How does a small helical protein hold on to a surface of strands and loops where charged lysines sit beside aromatic rings? The site calls for both polar partners and nonpolar cover. It belongs to a glycosyl-hydrolase 97 C-terminal oligomerisation domain-containing protein from Bacteroidota, and the binder is an 83-residue minibinder. All structures and binding effects here are computed, and none has been tested by experiment.

Target sequence: MKKVPTTWDETLFVEGYPGDYVVLARRKGNNWYIAGINAEKKPKKLKLTLPMLGGKIPLLYNTNKANEPIMQVMYVNKKGKVFVTMQPESGFVIVL

Starting binder: NPNLSTPAARAFAARVFGLLRSILENHGPELMRFVDEHLSEEDADVILEAAALLGQGVPEDMSEAKVKRAGEILQEFLPVLNQ

The two are predicted to dock like this:
């Protein structure tokens, strides 16, 4: 992710609660960046609806249970349903 | 792992997740089309949750019942690939 934008054309609140977790979706041109941060000391399983990702194959950057960075290809159904697990005090980014 | 408490349950889960991984690597778009066109919302969630757990390396957060259902769904999917 060497070229993450520093300005955005659109920012959407997806879900979350301050001090708990937050998920935002940001767009620059035709590219989307969905970022989540888990401030809690326990893992968080999320079921998200992200229509901008529907039928696409974005990249997920996340952290596994061993606290190691991972990257995986996501196959997203047309409805944009996405499951993501955030480890304690960690986060993820989905890049389209 | 409170959801997969026996060696047999873990071995079965490993087989289901191994099959899912292979399908996603080789037929990911076809599986997603099958999910959208043929599955109830509940069954779709089972497959999508399982797919997400593959990246975590261990399917600890999926109950034995959901793992069994995922396996059944994948068995329904495989013949569709041969059409």
């Amino acid at each position: 992710m060497k070229k993450v934008p520093t300005t955005w054309d659109e920012t959407l609140f997806v879900e979350g609660y301050p001090g708990d977790y937050v998920v935002l979706a940001r767009r620059k041109g035709n590219n989307w960046y969905i970022a989540g941060i888990n401030a809690e000391k326990k893992p968080k399983k999320l079921k998200l609806t992200l229509p901008m990702l529907g039928g696409k194959i974005p990249l997920l950057y996340n952290t596994n249970k061993a606290n190691e960075p991972i990257m995986q290809v996501m196959y997203v159904n047309k409805k944009g349903k996405v499951f993501v697990t955030m480890q304690p005090e960690s986060g993820f980014v989905i890049v389209l | 792992n409170p959801n997969l408490s026996t060696p047999a349950a873990r071995a079965f889960a490993a087989r289901v997740f191994g099959l899912l991984r292979s399908i996603l690597e080789n037929h990911g778009p076809e599986l997603m089309r099958f999910v959208d066109e043929h599955l109830s919302e509940e069954d779709a969630d089972v497959i999508l949750e399982a797919a997400a757990l593959l990246g975590q390396g261990v399917p600890e957060d999926m109950s034995e019942a959901k793992v069994k259902r995922a396996g059944e769904i994948l068995q329904e999917f495989l013949p569709v690939l041969n059409q």

At the start, binder L24, P29 and M32 gather around target Y75, while binder D36 meets target N77 and K78. The binder's helix 3 covers target F83 and pairs acidic side chains with nearby lysines. Each candidate is made from, and compared with, the incumbent, the best design so far.

## Candidate 1: positions 53 and 61

What does L53S+D61A do, in helix 3 and the following loop?

Result: The pair is predicted to weaken binding. Serine gives up leucine's faint contact with target T85. Alanine keeps a backbone hydrogen bond to target K45 but no longer rests against it. Binder G55 and Q56 find new contacts, while D36 and Q56 lose hydrogen bonds. Neither substitution can be blamed alone.

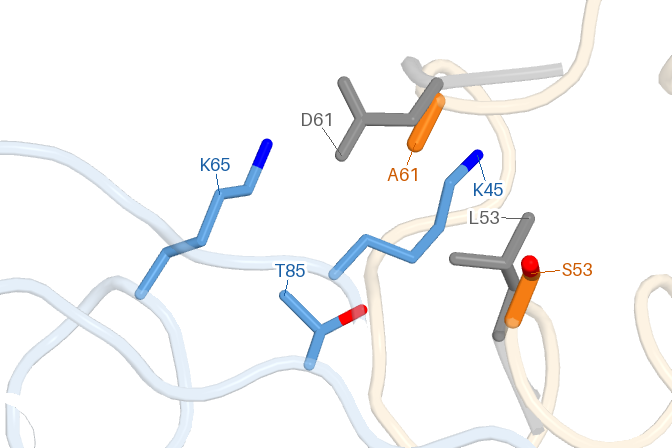
L53S+D61A near target K45, K65 and T85, with old side chains gray, new ones orange and target residues blue. In every panel, a dashed line is a polar contact in that particular model; the text counts only contacts that most of the models share.

## Candidate 2: histidine at 36

How does D36H, in helix 2, fare?

Result: It comes out far behind in the prediction. The aspartate lies against target N77 and K78, hydrogen bonding to the first and to the backbone of the second. The histidine variant cannot be placed reliably, so its contacts are unknown.

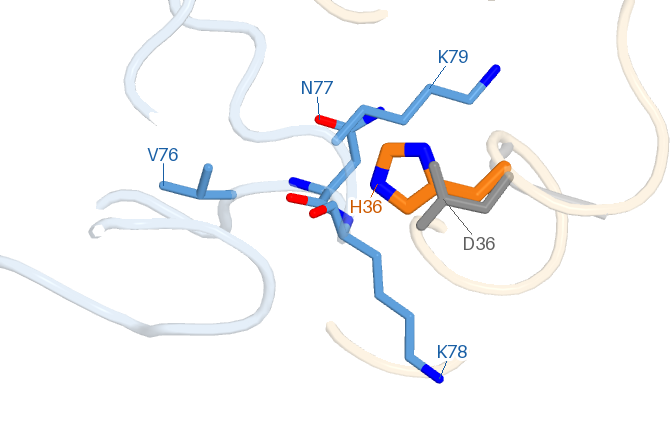
D36H laid onto the earlier design's pose, beside target V76, N77, K78 and K79.

## Candidate 3: serine at 36

What about a small polar side chain, D36S?

Result: Binding is predicted to weaken greatly, again without a trustworthy pose. Serine can form hydrogen bonds, but may lack the reach or charge to replace those that aspartate makes with target N77 and K78.

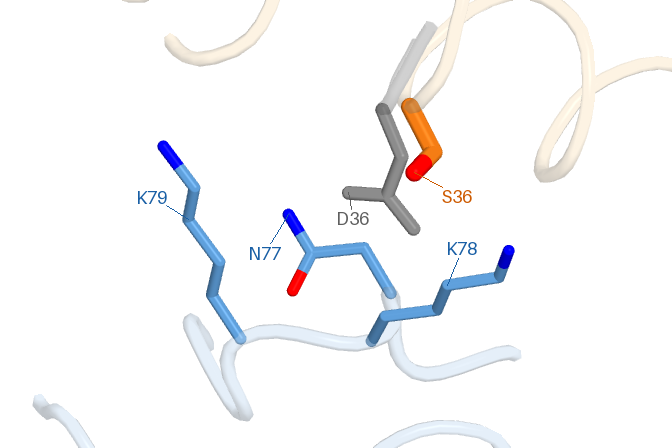
D36S beside target N77, K78 and K79.

## Candidate 4: position 48

What happens when L48F puts a ring on helix 3?

Result: The candidate falls far behind in the prediction. Phenylalanine keeps leucine's contacts with target K81 and F83 and adds N77. However, the salt bridge from binder E41 to target K81 disappears, as does the backbone hydrogen bond from binder D61 to target K45. The ring may shift how the binder sits.

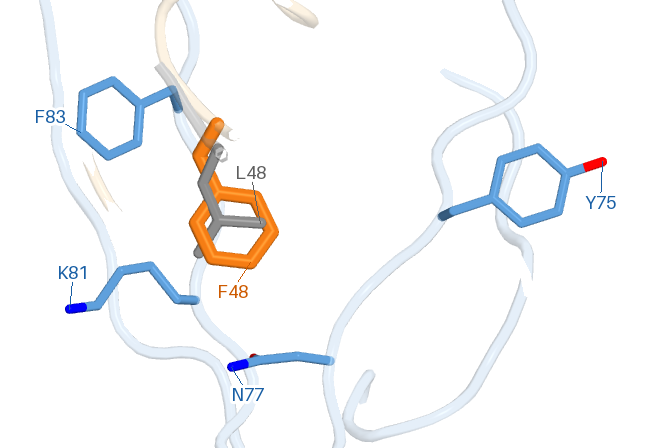
L48F among target Y75, N77, K81 and F83.

## Candidate 5: leucine at 36

How does D36L, similar in shape but nonpolar, compare?

Result: It is predicted to weaken binding sharply, and its placement is uncertain. Leucine's side chain cannot hydrogen bond to target N77 or K78, which suggests that shape alone is insufficient. The starting design remains the incumbent.

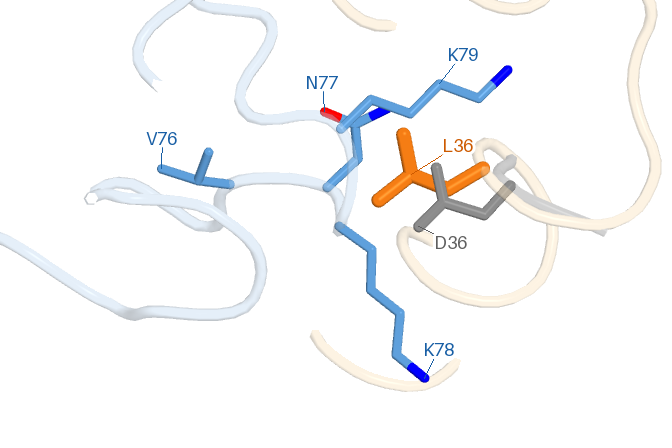
D36L laid onto the earlier design's pose, near target V76, N77, K78 and K79.

## Candidate 6: positions 58 and 71

What follows from V58Q+G71E, in the loop and helix 4?

Result: The pair is predicted to strengthen binding and is carried forward. Valine has no stable target contact, whereas glutamine leans against target K65. Binder Q56 trades hydrogen bonds with target Q87 and the T63 backbone for one to the F83 backbone, and meets target L60 and I70. Position 71 has no lasting contact either way, though its new charge could suit the lysine-rich site. The credit cannot be divided.

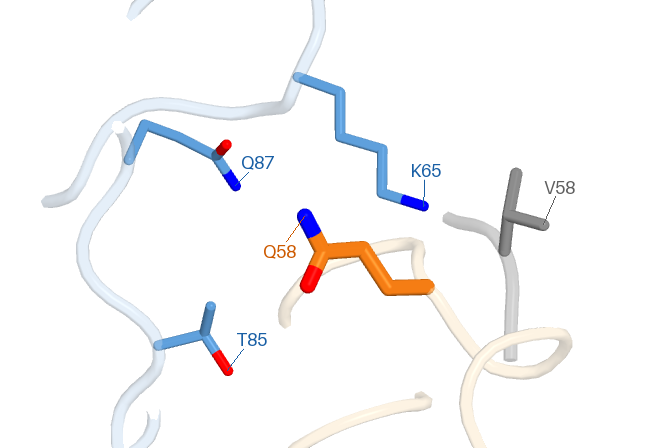
V58Q with target K65, T85 and Q87.

## Candidate 7: position 28

Where does G28R, in helix 2, leave the design?

Result: It comes out behind in the prediction. Arginine lies against target Y75, which glycine only grazes, and binder G55 gains a backbone hydrogen bond to target Q72. But binder P29 and M32 lose their packing with Y75, and D36 its packing with target N77. Arginine may displace its neighbors.

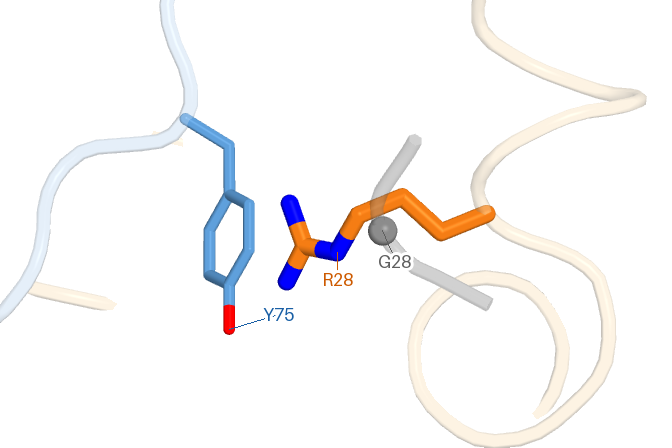
G28R beside target Y75.

## Candidate 8: serine at 36 again

Does D36S behave differently in the present incumbent?

Result: Once more, binding is predicted to weaken greatly. No dependable pose emerges, suggesting that aspartate's bonds to target N77 and K78 still matter.

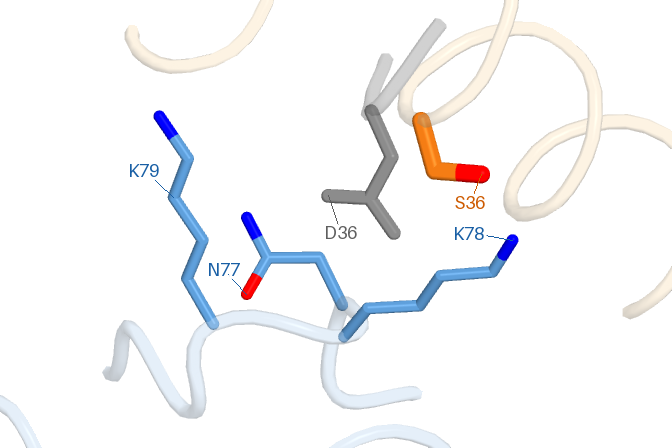
D36S with target N77, K78 and K79.

## Candidate 9: position 61

What does D61A do on its own?

Result: It is predicted to weaken binding. In this incumbent, the loop aspartate forms a salt bridge with target K65, while alanine merely brushes target K45. Losing the charge pair is the likely cost.

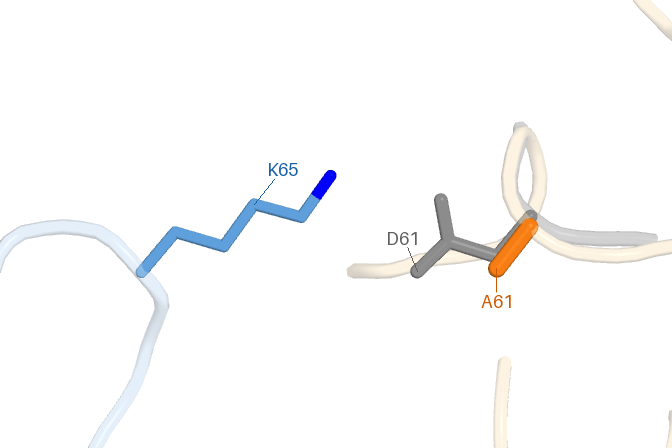
D61A near target K65.

## Candidate 10: position 24

How does the target receive L24F, on helix 1?

Result: This candidate comes out far behind in the prediction. Leucine now only skims target Y75, whereas phenylalanine settles against it. The contacts do not explain the loss.

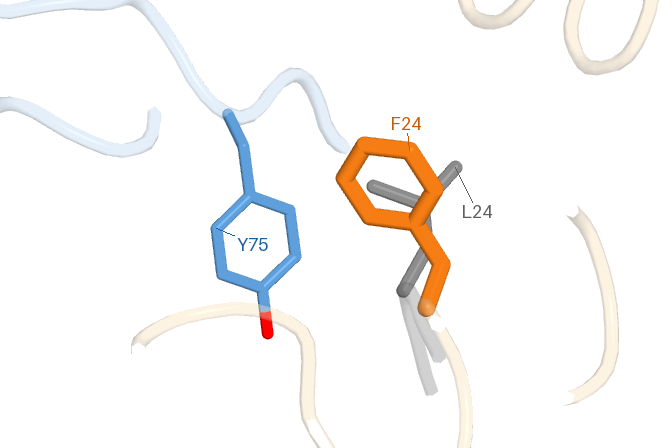
L24F beside target Y75.

## Candidate 11: methionine at 56

What if Q56M removes an amide from helix 3?

Result: Predicted binding is about unchanged, and the incumbent stays. Glutamine touches target L60 and I70 and hydrogen bonds to the backbones of F83 and T85. Methionine rests on target I70 and T85. Binder Q58 gains a hydrogen bond to the target K65 backbone, while L48 loses touch with target N77. Gains and losses may cancel.

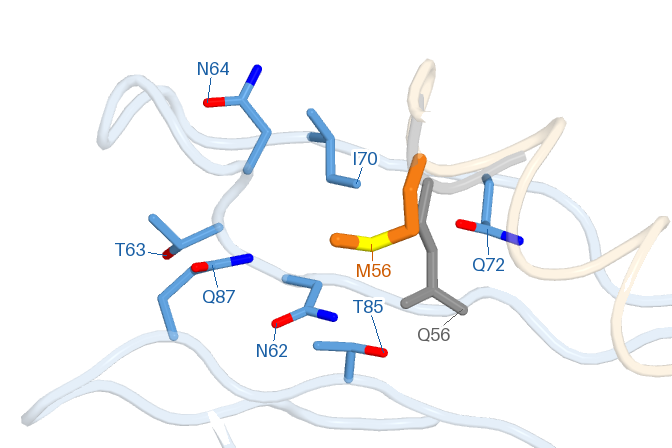
Q56M among target N62, T63, N64, I70, Q72, T85 and Q87.

## Candidate 12: positions 55 and 58

What comes of G55K+Q58F, in helix 3 and the loop?

Result: Together they are predicted to weaken binding. Where glycine only grazes the target, K55 hydrogen bonds with target Q72 and the V73 backbone. F58 extends beyond target K65 to N64, T85 and Q87. Yet helix 2 loses the same packing with target Y75 and N77 as it does with G28R, which may outweigh these gains.

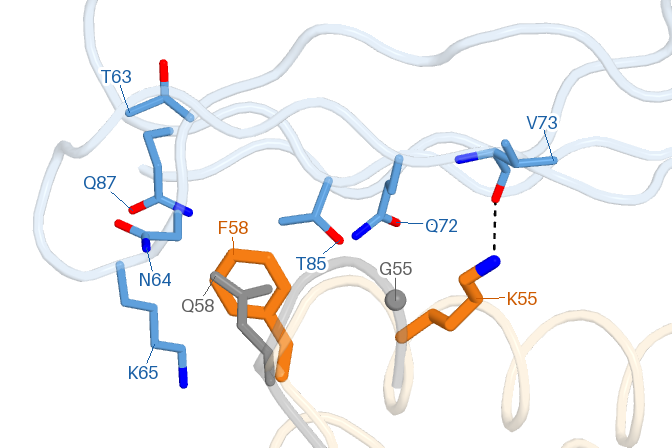
G55K+Q58F with target T63, N64, K65, Q72, V73, T85 and Q87.

## Candidate 13: aspartate at 58

Does another negative charge in the loop, Q58D, make a difference?

Result: It comes out roughly level in the prediction, so glutamine stays. Both side chains lie against target K65, but binder E60 loses its salt bridge to that lysine. The added acid brings no new charge pair.

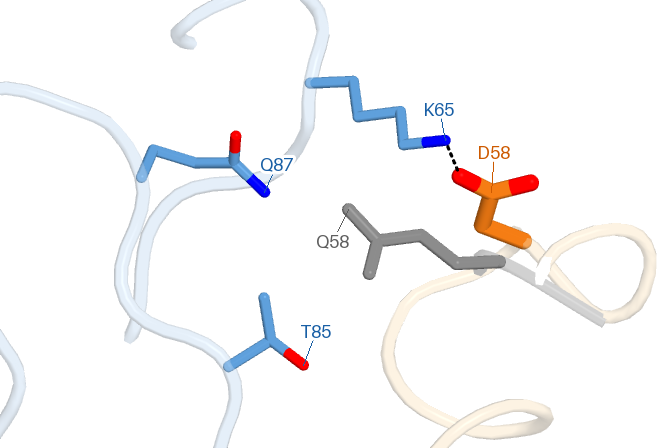
Q58D near target K65, T85 and Q87.

## Candidate 14: tyrosine at 56

What about a polar ring, Q56Y?

Result: The prediction puts it behind. Tyrosine keeps the contact with target I70 and the bond to the T85 backbone, and adds a bond to N62. It gives up target L60 and the F83 backbone, and binder E60 loses its salt bridge to target K65. A rigid ring may fit less easily than flexible glutamine or methionine.

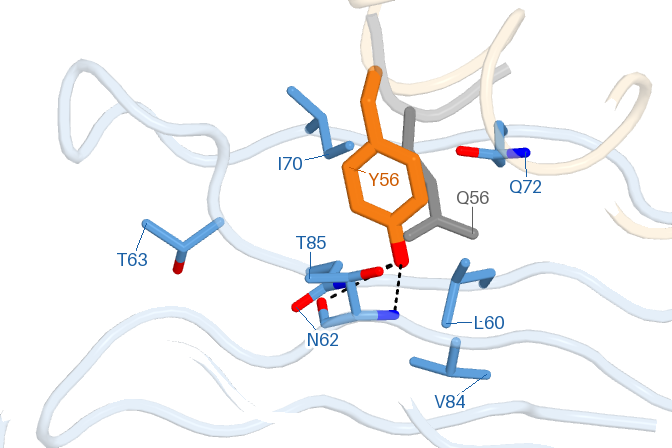
Q56Y among target L60, N62, T63, I70, Q72, V84 and T85.

## Candidate 15: position 41

What happens when E41D shortens an acid on helix 3?

Result: It is predicted to strengthen binding and joins the incumbent. Glutamate lies against target K81 and forms a salt bridge with it, whereas aspartate pairs with target K79. Since binder D45 also pairs with K81, the benefit may come from engaging another lysine.

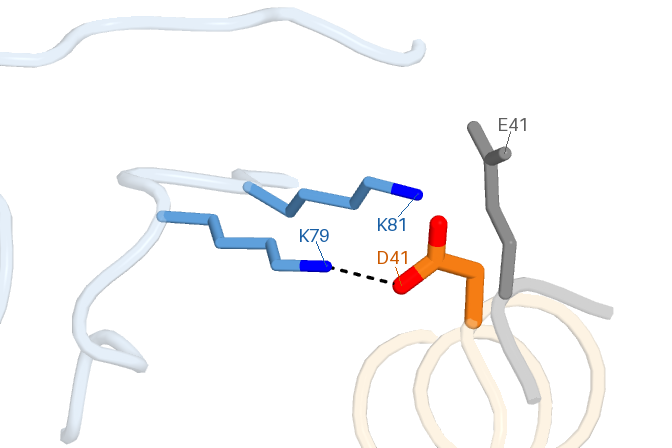
E41D with target K79 and K81.

## Candidate 16: position 51

How does A51Q, a longer polar side chain on helix 3, fare?

Result: It comes out ahead in the prediction and is kept. Alanine scarcely reaches target Q72. Glutamine hydrogen bonds to Q72 through its own backbone, and both rests against target Y75 and bonds to its backbone. Binder L24 gains packing and a backbone hydrogen bond with Y75, and binder Q56 bonds to Q72. The substitution appears to reinforce its neighbors.

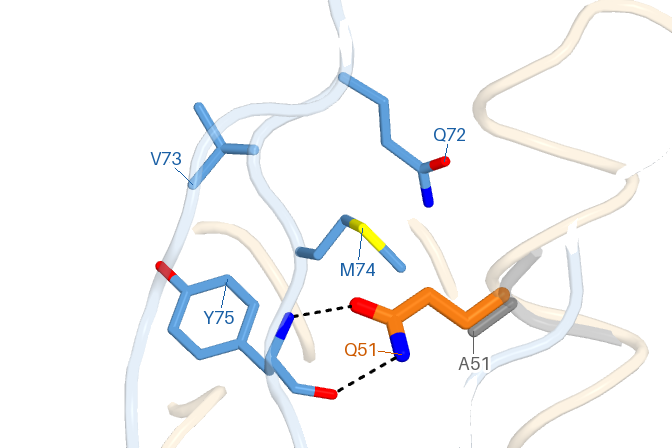
A51Q beside target Q72, V73, M74 and Y75.

## What does this target want?

The best design carries E41D+A51Q+V58Q+G71E. It comes out far ahead of the start in the prediction, with a confidently modeled interface.

Final binder: NPNLSTPAARAFAARVFGLLRSILENHGPELMRFVDEHLSDEDADVILEAQALLGQGQPEDMSEAKVKRAEEILQEFLPVLNQ

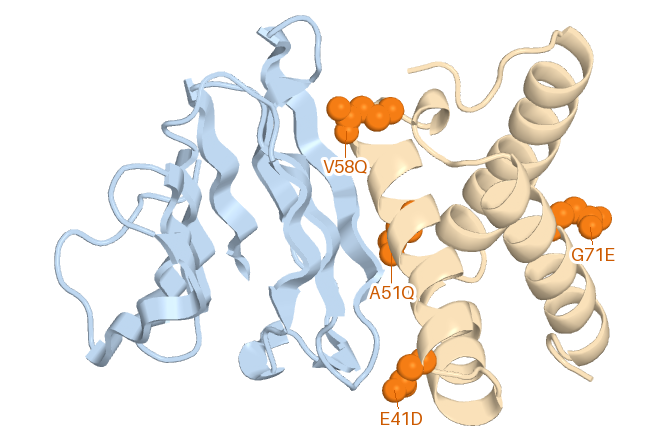
The final complex, with the target pale blue, the binder pale orange and side chains that differ from the start as orange spheres.

The predictions favor aspartate at binder position 36, facing target N77 and K78, far above histidine, serine or leucine. They also favor acids placed to reach the target's lysines: D41 for K79, D45 for K47 and K81, E60 for K65, and D61 for K45 and K65.

Around target Y75 and F83, the favored cover comes from binder L24, P29, M32, L48 and A52, with leucine strongly preferred to phenylalanine at 24 and 48. Glutamines at binder 51, 56 and 58 combine packing with hydrogen bonds to the target's strands, although methionine at 56 or aspartate at 58 does about as well.

The predictions disfavor every aromatic substitution tried, and bulky additions that gain contacts while helix 2 loses its own. A new contact is best judged by what happens to the rest of the interface.